# Editing a minibinder against MraZ

The target was the transcriptional regulator MraZ from a Verrucomicrobiota bacterium.

Target sequence: MESPQGVQSIFTGEFRHAMDAKNRVTIPSRWRRGEIDEFFAIPNLKGGFMMVMPPGEFTRLAAKVEHDLSLKPDERTKFLRQFSSKAQHVTGDKQGRIVLPDEQCKLLKLQSEVVLVGNYFRFEIWDPETWQKATEEDGPTFSYLLERIGI

Starting binder sequence: GEDPRSPEFLEEFLRRLRERLDREFPEIDFDRKMRDLARGLAFHMRFFKSRGEAVRIMYSVAEGVILDGMSGEERRRISEALREFFREFFR

The two are predicted to dock like this:
């Protein structure tokens, strides 16, 4: 049995990759922690992307929402139900590819080419056109936020 | 015995992990983290398909929950303790 490795994954960078006919997408080698990696894939249909995270991040986020006193109990229940019921476990193969759920790929327009975007403890998979629109909207906000946190 | 889908196995895992963490880091209160870990593992264990998958998922969940909110040397030391615990428990 292989021993677990290393420090919690941090996902940085932006990569363009082909998605094949079986909805397989290669995970950048920088994001792999071992020969086989485990993830949960969760669609954000309003945002237009597939959110992908290790099981630890999935569990951490669920616990965070459970303990968030700024949310009403009903809101916490609804979030956890949606978050859990829409999550699909995906396992990377030895070549570092994951298979994305077909129905969710269709809803998110994920086909032929995708953009993989790091988001610190998780990453996102986007349709290239949808990603372009999102980046055009987000650029100015980043500079403002850097100043706000004193960098 | 050593079936990760067994409630008895997971109870022993959680008990021994808590003992290790309390011993090595007595200044830290792991109570909430251990409760969150237990709940998380209970959720994930119903989907375990193999021992290898189970160990990888259990490690990922323990790492995500236990290290949350920790930084610097403390995070490094606890991360190392987790790795040593997993090597010992699943040898």
């Amino acid at each position: 049995m292989e021993s677990p490795q290393g420090v919690q994954s941090i996902f940085t960078g932006e990569f363009r990759h082909a998605m094949d006919a079986k909805n397989r997408v290669t995970i950048p080698s920088r994001w792999r922690r071992g020969e086989i990696d485990e993830f949960f894939a969760i669609p954000n249909l309003k945002g237009g992307f597939m959110m992908v995270m290790p099981p630890g991040e999935f569990t951490r986020l669920a616990a965070k929402v459970e303990h968030d006193l700024s949310l009403k109990p009903d809101e916490r229940t609804k979030f956890l139900r949606q978050f859990s019921s829409k999550a699909q476990h995906v396992t990377g193969d030895k070549q570092g590819r994951i298979v994305l759920p077909d129905e969710q790929c269709k809803l998110l327009k994920l086909q032929s080419e995708v953009v993989l975007v790091g988001n610190y403890f998780r990453f996102e998979i986007w349709d290239p056109e949808t990603w372009q629109k999102a980046t055009e909207e987000d650029g100015p906000t980043f500079s403002y936020l850097l100043e706000r946190i004193g960098i | 015995g050593e079936d990760p889908r067994s409630p008895e196995f997971l109870e022993e895992f959680l008990r021994r992990l808590r003992e290790r963490l309390d011993r090595e880091f007595p200044e830290i209160d792991f109570d909430r983290k251990m409760r969150d870990l237990a709940r998380g593992l209970a959720f994930h264990m119903r989907f375990f398909k193999s021992r290898g998958e189970a160990v990888r998922i259990m490690y990922s969940v323990a790492e995500g929950v236990i290290l949350d909110g920790m930084s610097g040397e403390e995070r490094r030391r606890i991360s190392e303790a987790l790795r040593e615990f997993f090597r010992e428990f699943f040898r």

All structures and binding outcomes described here were predicted by a model rather than measured.

## Y59→L

The first design carried Y59→L in the binder's third helix, and predicted binding stayed about the same. The tyrosine had rested against target P4, whereas leucine found no lasting partner. That contact therefore seemed dispensable, and the starting binder remained the current lead.

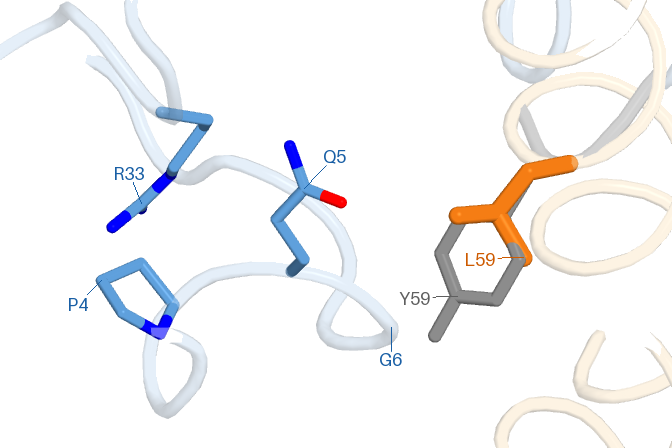
Binder edit Y59→L, with the old side chain in gray, the new one in orange, and target P4, Q5, G6 and R33 in blue. Each close-up shows one of several predicted models, with close polar atoms joined by dashes; some don't hold up in repeat predictions, and the text doesn't count them.

## F90→V

In binder helix 4, F90→V was predicted to leave binding essentially unchanged. Phenylalanine had leaned on target M1, and the smaller valine lost that contact. Touching the very tip of the target chain apparently added little. The edit was not kept.

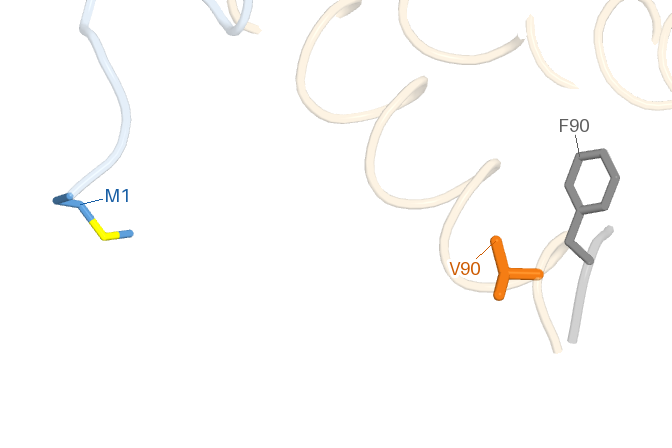
Binder edit F90→V beside target M1.

## Y59→M/S60→M

The helix 3 pair Y59→M/S60→M was predicted to impair binding severely. Binder Y59 had touched target P4, while binder S60 had sat against target P55 and hydrogen-bonded to the backbone of G56. With the two methionines, the binder could not be placed reliably, and both were dropped.

Since position 59 had tolerated leucine, suspicion fell on position 60, where methionine added bulk and removed a hydroxyl. That edit, however, was never tested alone.

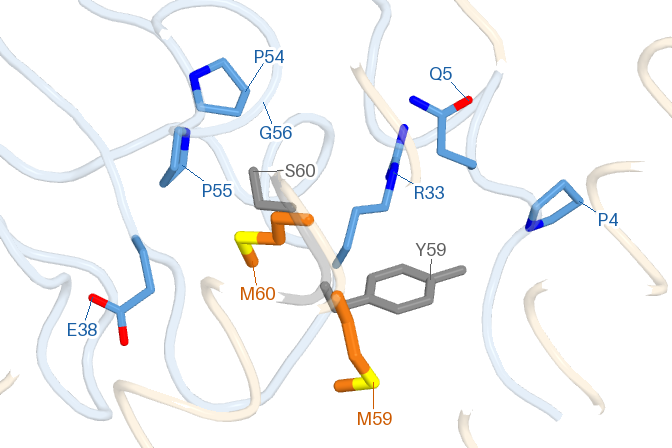
Binder edits Y59→M/S60→M, with target residues including P4, P55 and G56.

## E11→R

With E11→R in helix 1, the design was expected to be a stronger binder. Neither side chain had a steady contact with the target, although binder S79 gained a hydrogen bond to the backbone of target G6. Reversing the charge may have acted indirectly, but no local contact explained the gain. This design became the current lead.

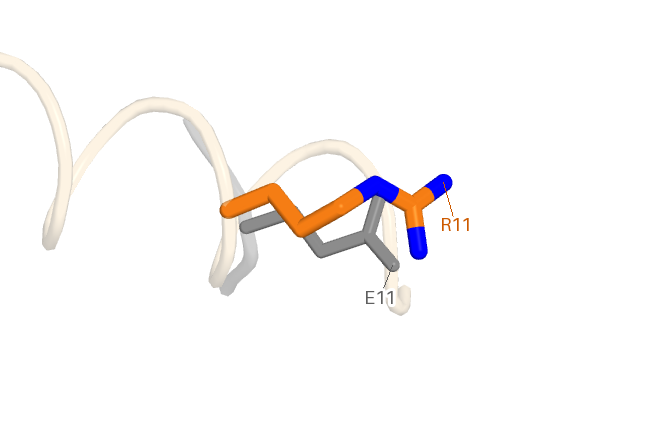
Binder edit E11→R, with no target residue close enough to draw.

## E19→R

The same charge reversal farther along binder helix 1, E19→R, made no appreciable difference to predicted binding. Position 19 stayed off the interface. Elsewhere, binder E63 lost its hydrogen bond to the backbone of target Q8 at no evident cost. The current lead stood.

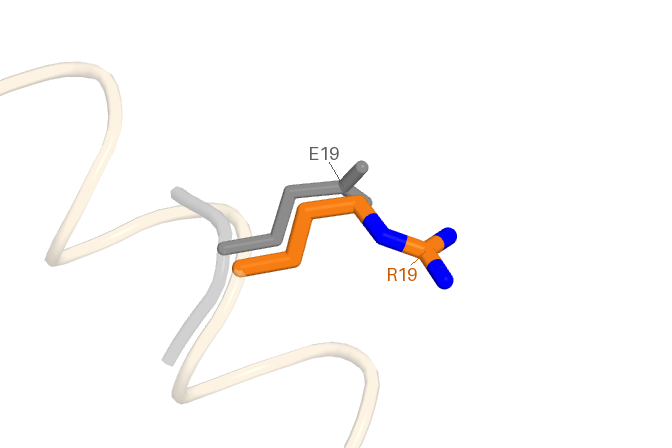
Binder edit E19→R, with no target residue in drawing range.

## E63→S

In binder helix 3, E63→S was predicted to diminish binding. The glutamate had formed a salt bridge with target R33, lain against Q8 and hydrogen-bonded to its backbone. Serine kept none of this, and the bond from binder S79 to target G6 also vanished. A short, neutral side chain probably lacked the reach and charge for this site, so E63 stayed.

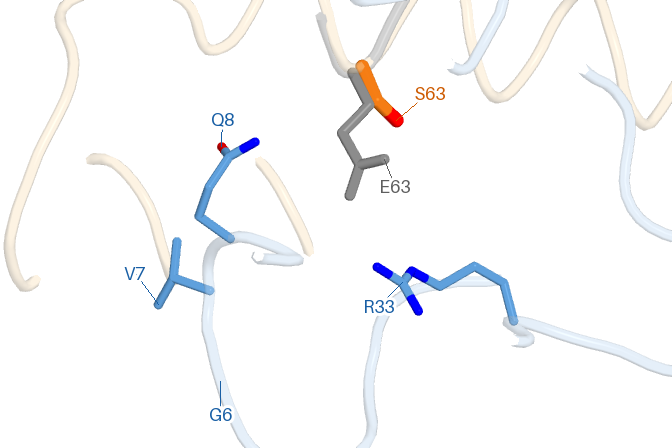
Binder edit E63→S among target G6, V7, Q8 and R33.

## R56→D

The design carrying R56→D, also in helix 3, was expected to be a weaker binder. Arginine had stretched along target I36 and E38, forming a salt bridge with the latter; aspartate only grazed I36. Binder E53 also lost touch with target H89, as did binder E63 with target Q8. Replacing a positive charge with a negative one near E38 plausibly turned attraction into repulsion. The current lead kept its arginine.

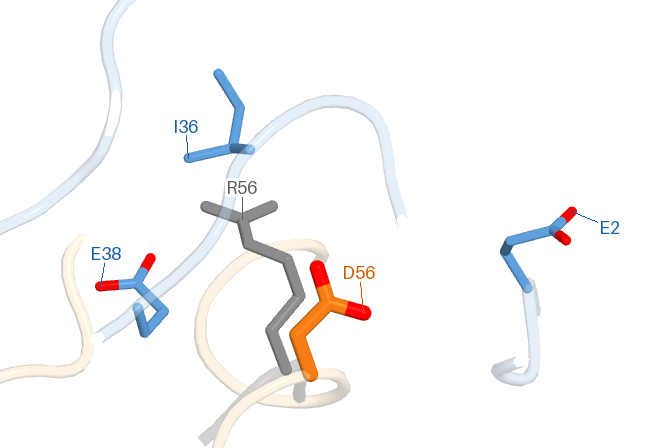
Binder edit R56→D with target E2, I36 and E38.

## S50→N/V61→I

Together, S50→N/V61→I were predicted to impair binding. Binder position 50, in a loop, had no stable target partner before or after. In helix 3, isoleucine met target P55 and T59 just as valine had. Binder F43 picked up target S84, while binder E63 let go of target Q8. The extra carbon at position 61 may have nudged a close fit, but the two effects could not be separated. Neither edit was retained.

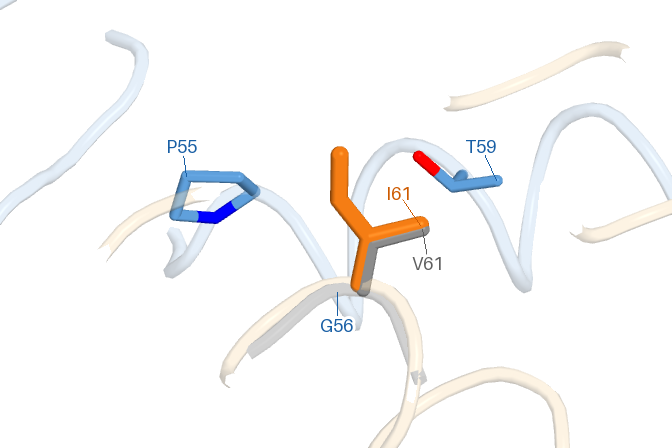
Binder edit V61→I with target P55, G56 and T59.

## R51→P

Near the start of binder helix 3, R51→P was predicted to diminish binding. Neither residue engaged the target steadily, so the contacts offered no explanation. Proline restricted the backbone and removed a positive charge, either of which might have mattered. The current lead was unchanged.

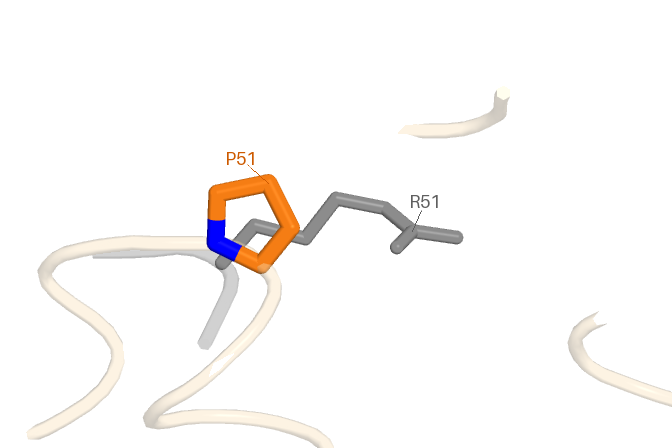
Binder edit R51→P, with no target residue near enough to show.

## V61→N

V61→N gave a design that was expected to be a much weaker binder. Binder V61 had nestled against target P55 and T59, and with asparagine no dependable bound arrangement emerged. A polar amide was probably a poor match for the proline ring and threonine methyl group, since burying it would cost hydrogen bonds to water. Valine stayed.

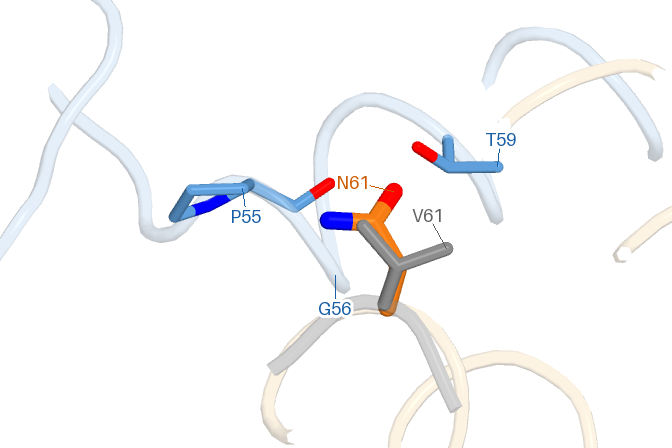
Binder edit V61→N laid onto the earlier design's pose, with target P55, G56 and T59.

## R32→E

Predicted binding held roughly level after R32→E in binder helix 2. Glutamate lay against target H67 as arginine had, suggesting that this contact did not depend on the sign of the charge. Binder R56 lost its packing against target E38 without an apparent penalty. The edit was not carried forward.

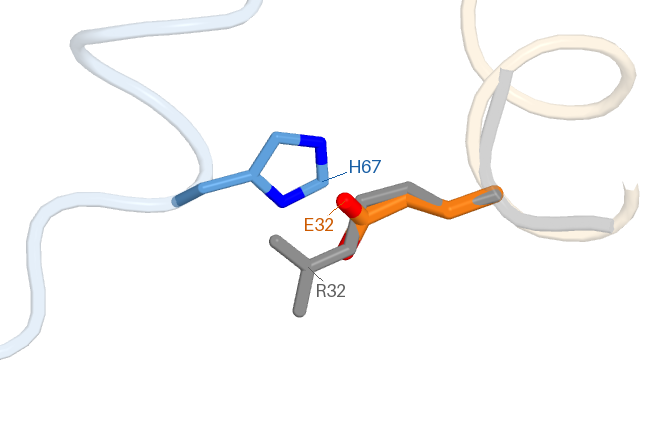
Binder edit R32→E next to target H67.

## R51→P/Y59→R

The helix 3 combination R51→P/Y59→R was predicted to boost binding. Binder position 51 still had no steady target partner. At position 59, the tyrosine of the current lead had only brushed target G6 and R33, whereas arginine settled against Q5. Meanwhile, binder H44 lost its packing with target P55, and binder E63 with target Q8.

Because proline alone had been unfavorable in the same background, the gain pointed to arginine, at least in proline's company. Its long, flexible, polar side chain may have suited the glutamine better. Both edits joined E11→R in the current lead.

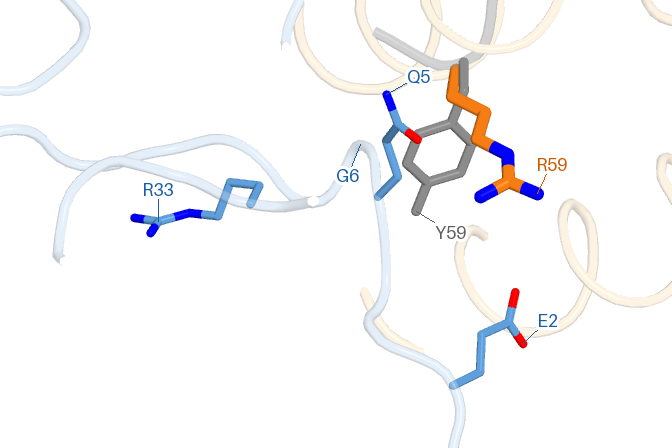
Binder edit Y59→R with target E2, Q5, G6 and R33.

## E63→Y

E63→Y was predicted to diminish binding sharply. In the current lead, binder E63 had lain against target G6 and V7; tyrosine retained only V7. That small difference hardly accounted for so large a setback. Taken with the serine result, it suggested that glutamate's charge or shape mattered here, and the edit was discarded.

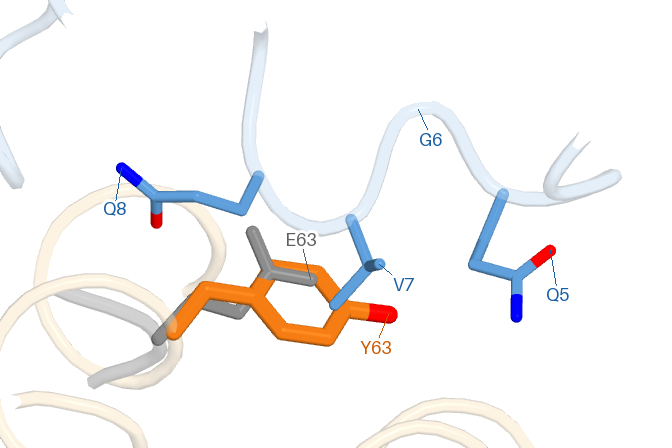
Binder edit E63→Y alongside target Q5, G6, V7 and Q8.

## K49→Y

The loop edit K49→Y was expected to make a far weaker binder. Lysine had made glancing contact with target H89, and tyrosine held no persistent contact at all. Yet binder H44 regained target P55, and binder F47 met target F40 and H89. These changes did not explain the decline, though the lost positive charge may have contributed. The current lead kept K49.

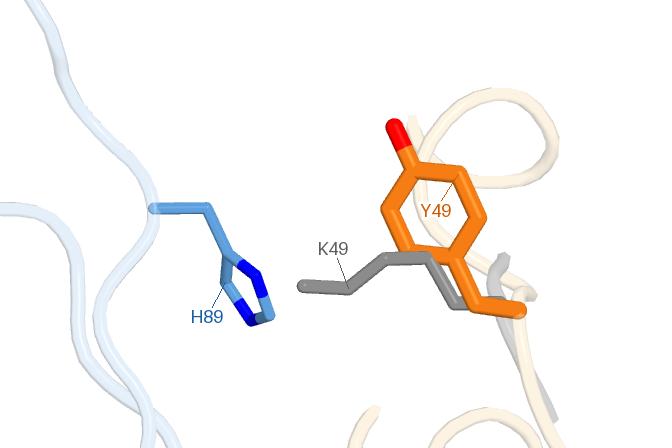
Binder edit K49→Y near target H89.

## E19→R

Tried on the current lead, E19→R again left predicted binding about where it was. Neither glutamate nor arginine at this binder position engaged the target, and the edit was set aside.

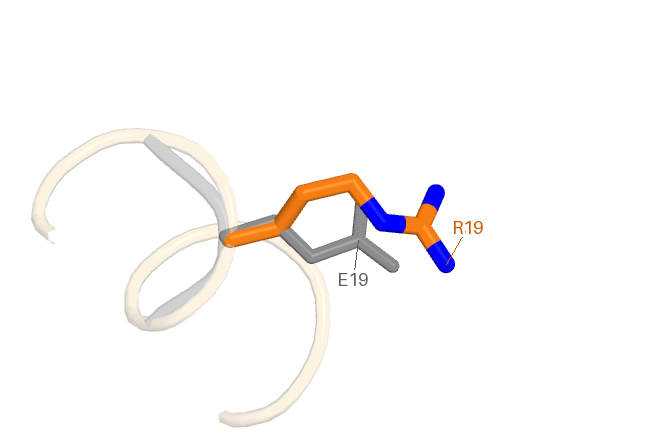
Binder edit E19→R, with no target residue close enough to appear.

## R32→M/G40→Y

In binder helix 2, R32→M/G40→Y was predicted to impair binding greatly. Binder R32 had rested on target H67, and binder G40 had just skimmed target T59. After the edits, the binder's position on the target became uncertain.

Position 32 had already accepted glutamate, so the likelier cause was a large ring crowding a space suited to glycine. The paired design could not prove this, and neither edit was kept.

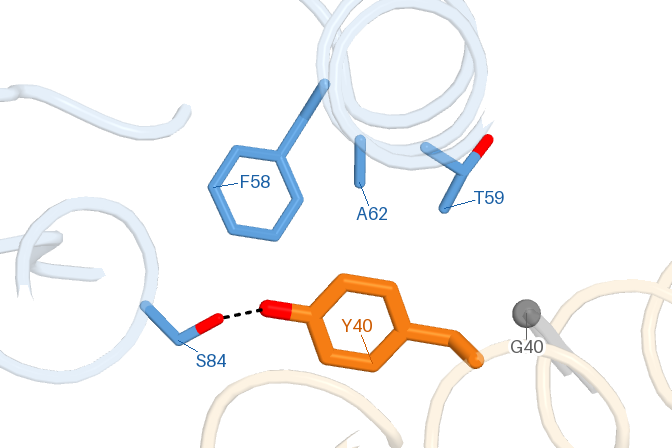
Binder edit G40→Y with target F58, T59, A62 and S84.

## E53→S

The helix 3 edit E53→S was predicted to improve binding. Binder E53 had touched target H89, but it had also held a negative charge close to target E38. Neutral serine made only faint contact with E38, which probably relieved that repulsion.

Binder H44 also recovered target P55, and binder F47 settled against target F40 and H89. Those same contacts had appeared with K49→Y, so they did not guarantee a gain by themselves. This design became the current lead.

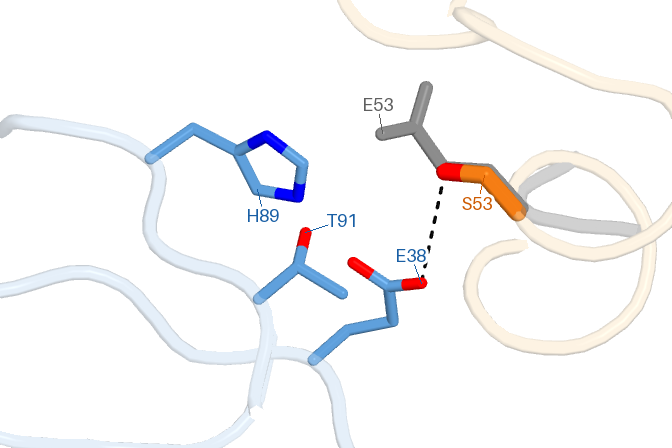
Binder edit E53→S with target E38, H89 and T91.

## R16→E/D22→E

With R16→E/D22→E, the design was expected to bind about as well as the current lead. Both binder positions lay in helix 1, without lasting target contacts before or after. Binder E63 slipped away from target V7 with little apparent consequence. The pair was not adopted.

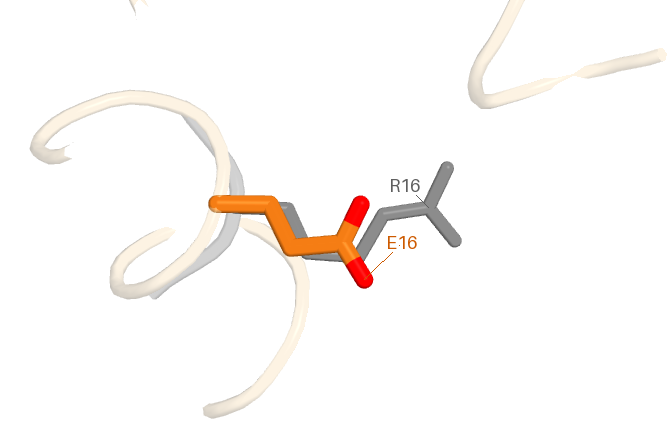
Binder edit R16→E, with no target residue near enough to draw.

## E11→R/R51→P/E53→S/Y59→R

The best design overall carried E11→R/R51→P/E53→S/Y59→R. It was expected to be a much stronger binder than the starting sequence, and its interface was modelled with confidence.

Final binder sequence: GEDPRSPEFLREFLRRLRERLDREFPEIDFDRKMRDLARGLAFHMRFFKSPGSAVRIMRSVAEGVILDGMSGEERRRISEALREFFREFFR

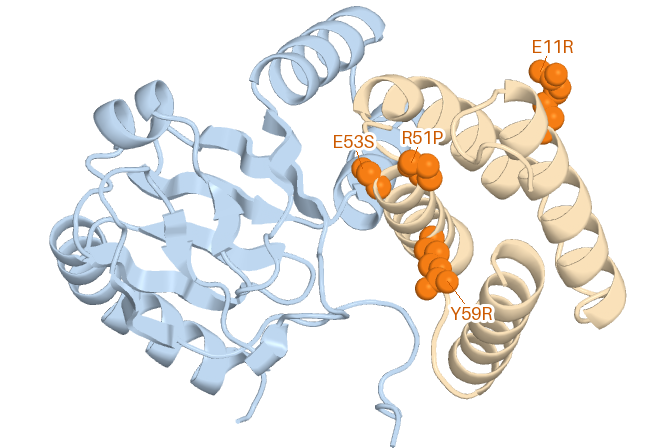
The whole final complex, with the target in pale blue, the binder in pale orange and the side chains that differ from the start as orange spheres.

So what did this target want from a binder? The predictions favored a close fit between binder helix 3 and target P55, G56 and T59. Binder I57, V61 and V65 supplied nonpolar surfaces, while the small S60 supplied a hydrogen bond to the target backbone. Around this patch they favored complementary charges: binder R56 with target E38, binder E63 with target R33, and binder D68 with target R60. A small, neutral residue suited binder position 53, and arginine was favored at 11 and, alongside P51, at 59, although neither arginine held a steady target contact in the final model.

From binder helix 2, F43, H44 and F47 laid their rings against a target surface formed by F40, P55, F58 and H89. Binder D36 hydrogen-bonded to target H67, and binder R39 paired with target E66. In helix 4, binder R75 and S79 reached target Q8 and V7, respectively. These binder positions, like I57, V65 and D68, were never edited, so their roles rested on the modelled contacts alone.

The predictions disfavored acidic side chains near target E38, a polar amide at binder position 61, and replacement of binder E63 with serine or tyrosine. Bulk at binder positions 40 and 60 also looked risky, though that evidence came from paired edits. They disfavored K49→Y and an unaccompanied R51→P as well, a reminder that binder positions with little target contact were not always free to change.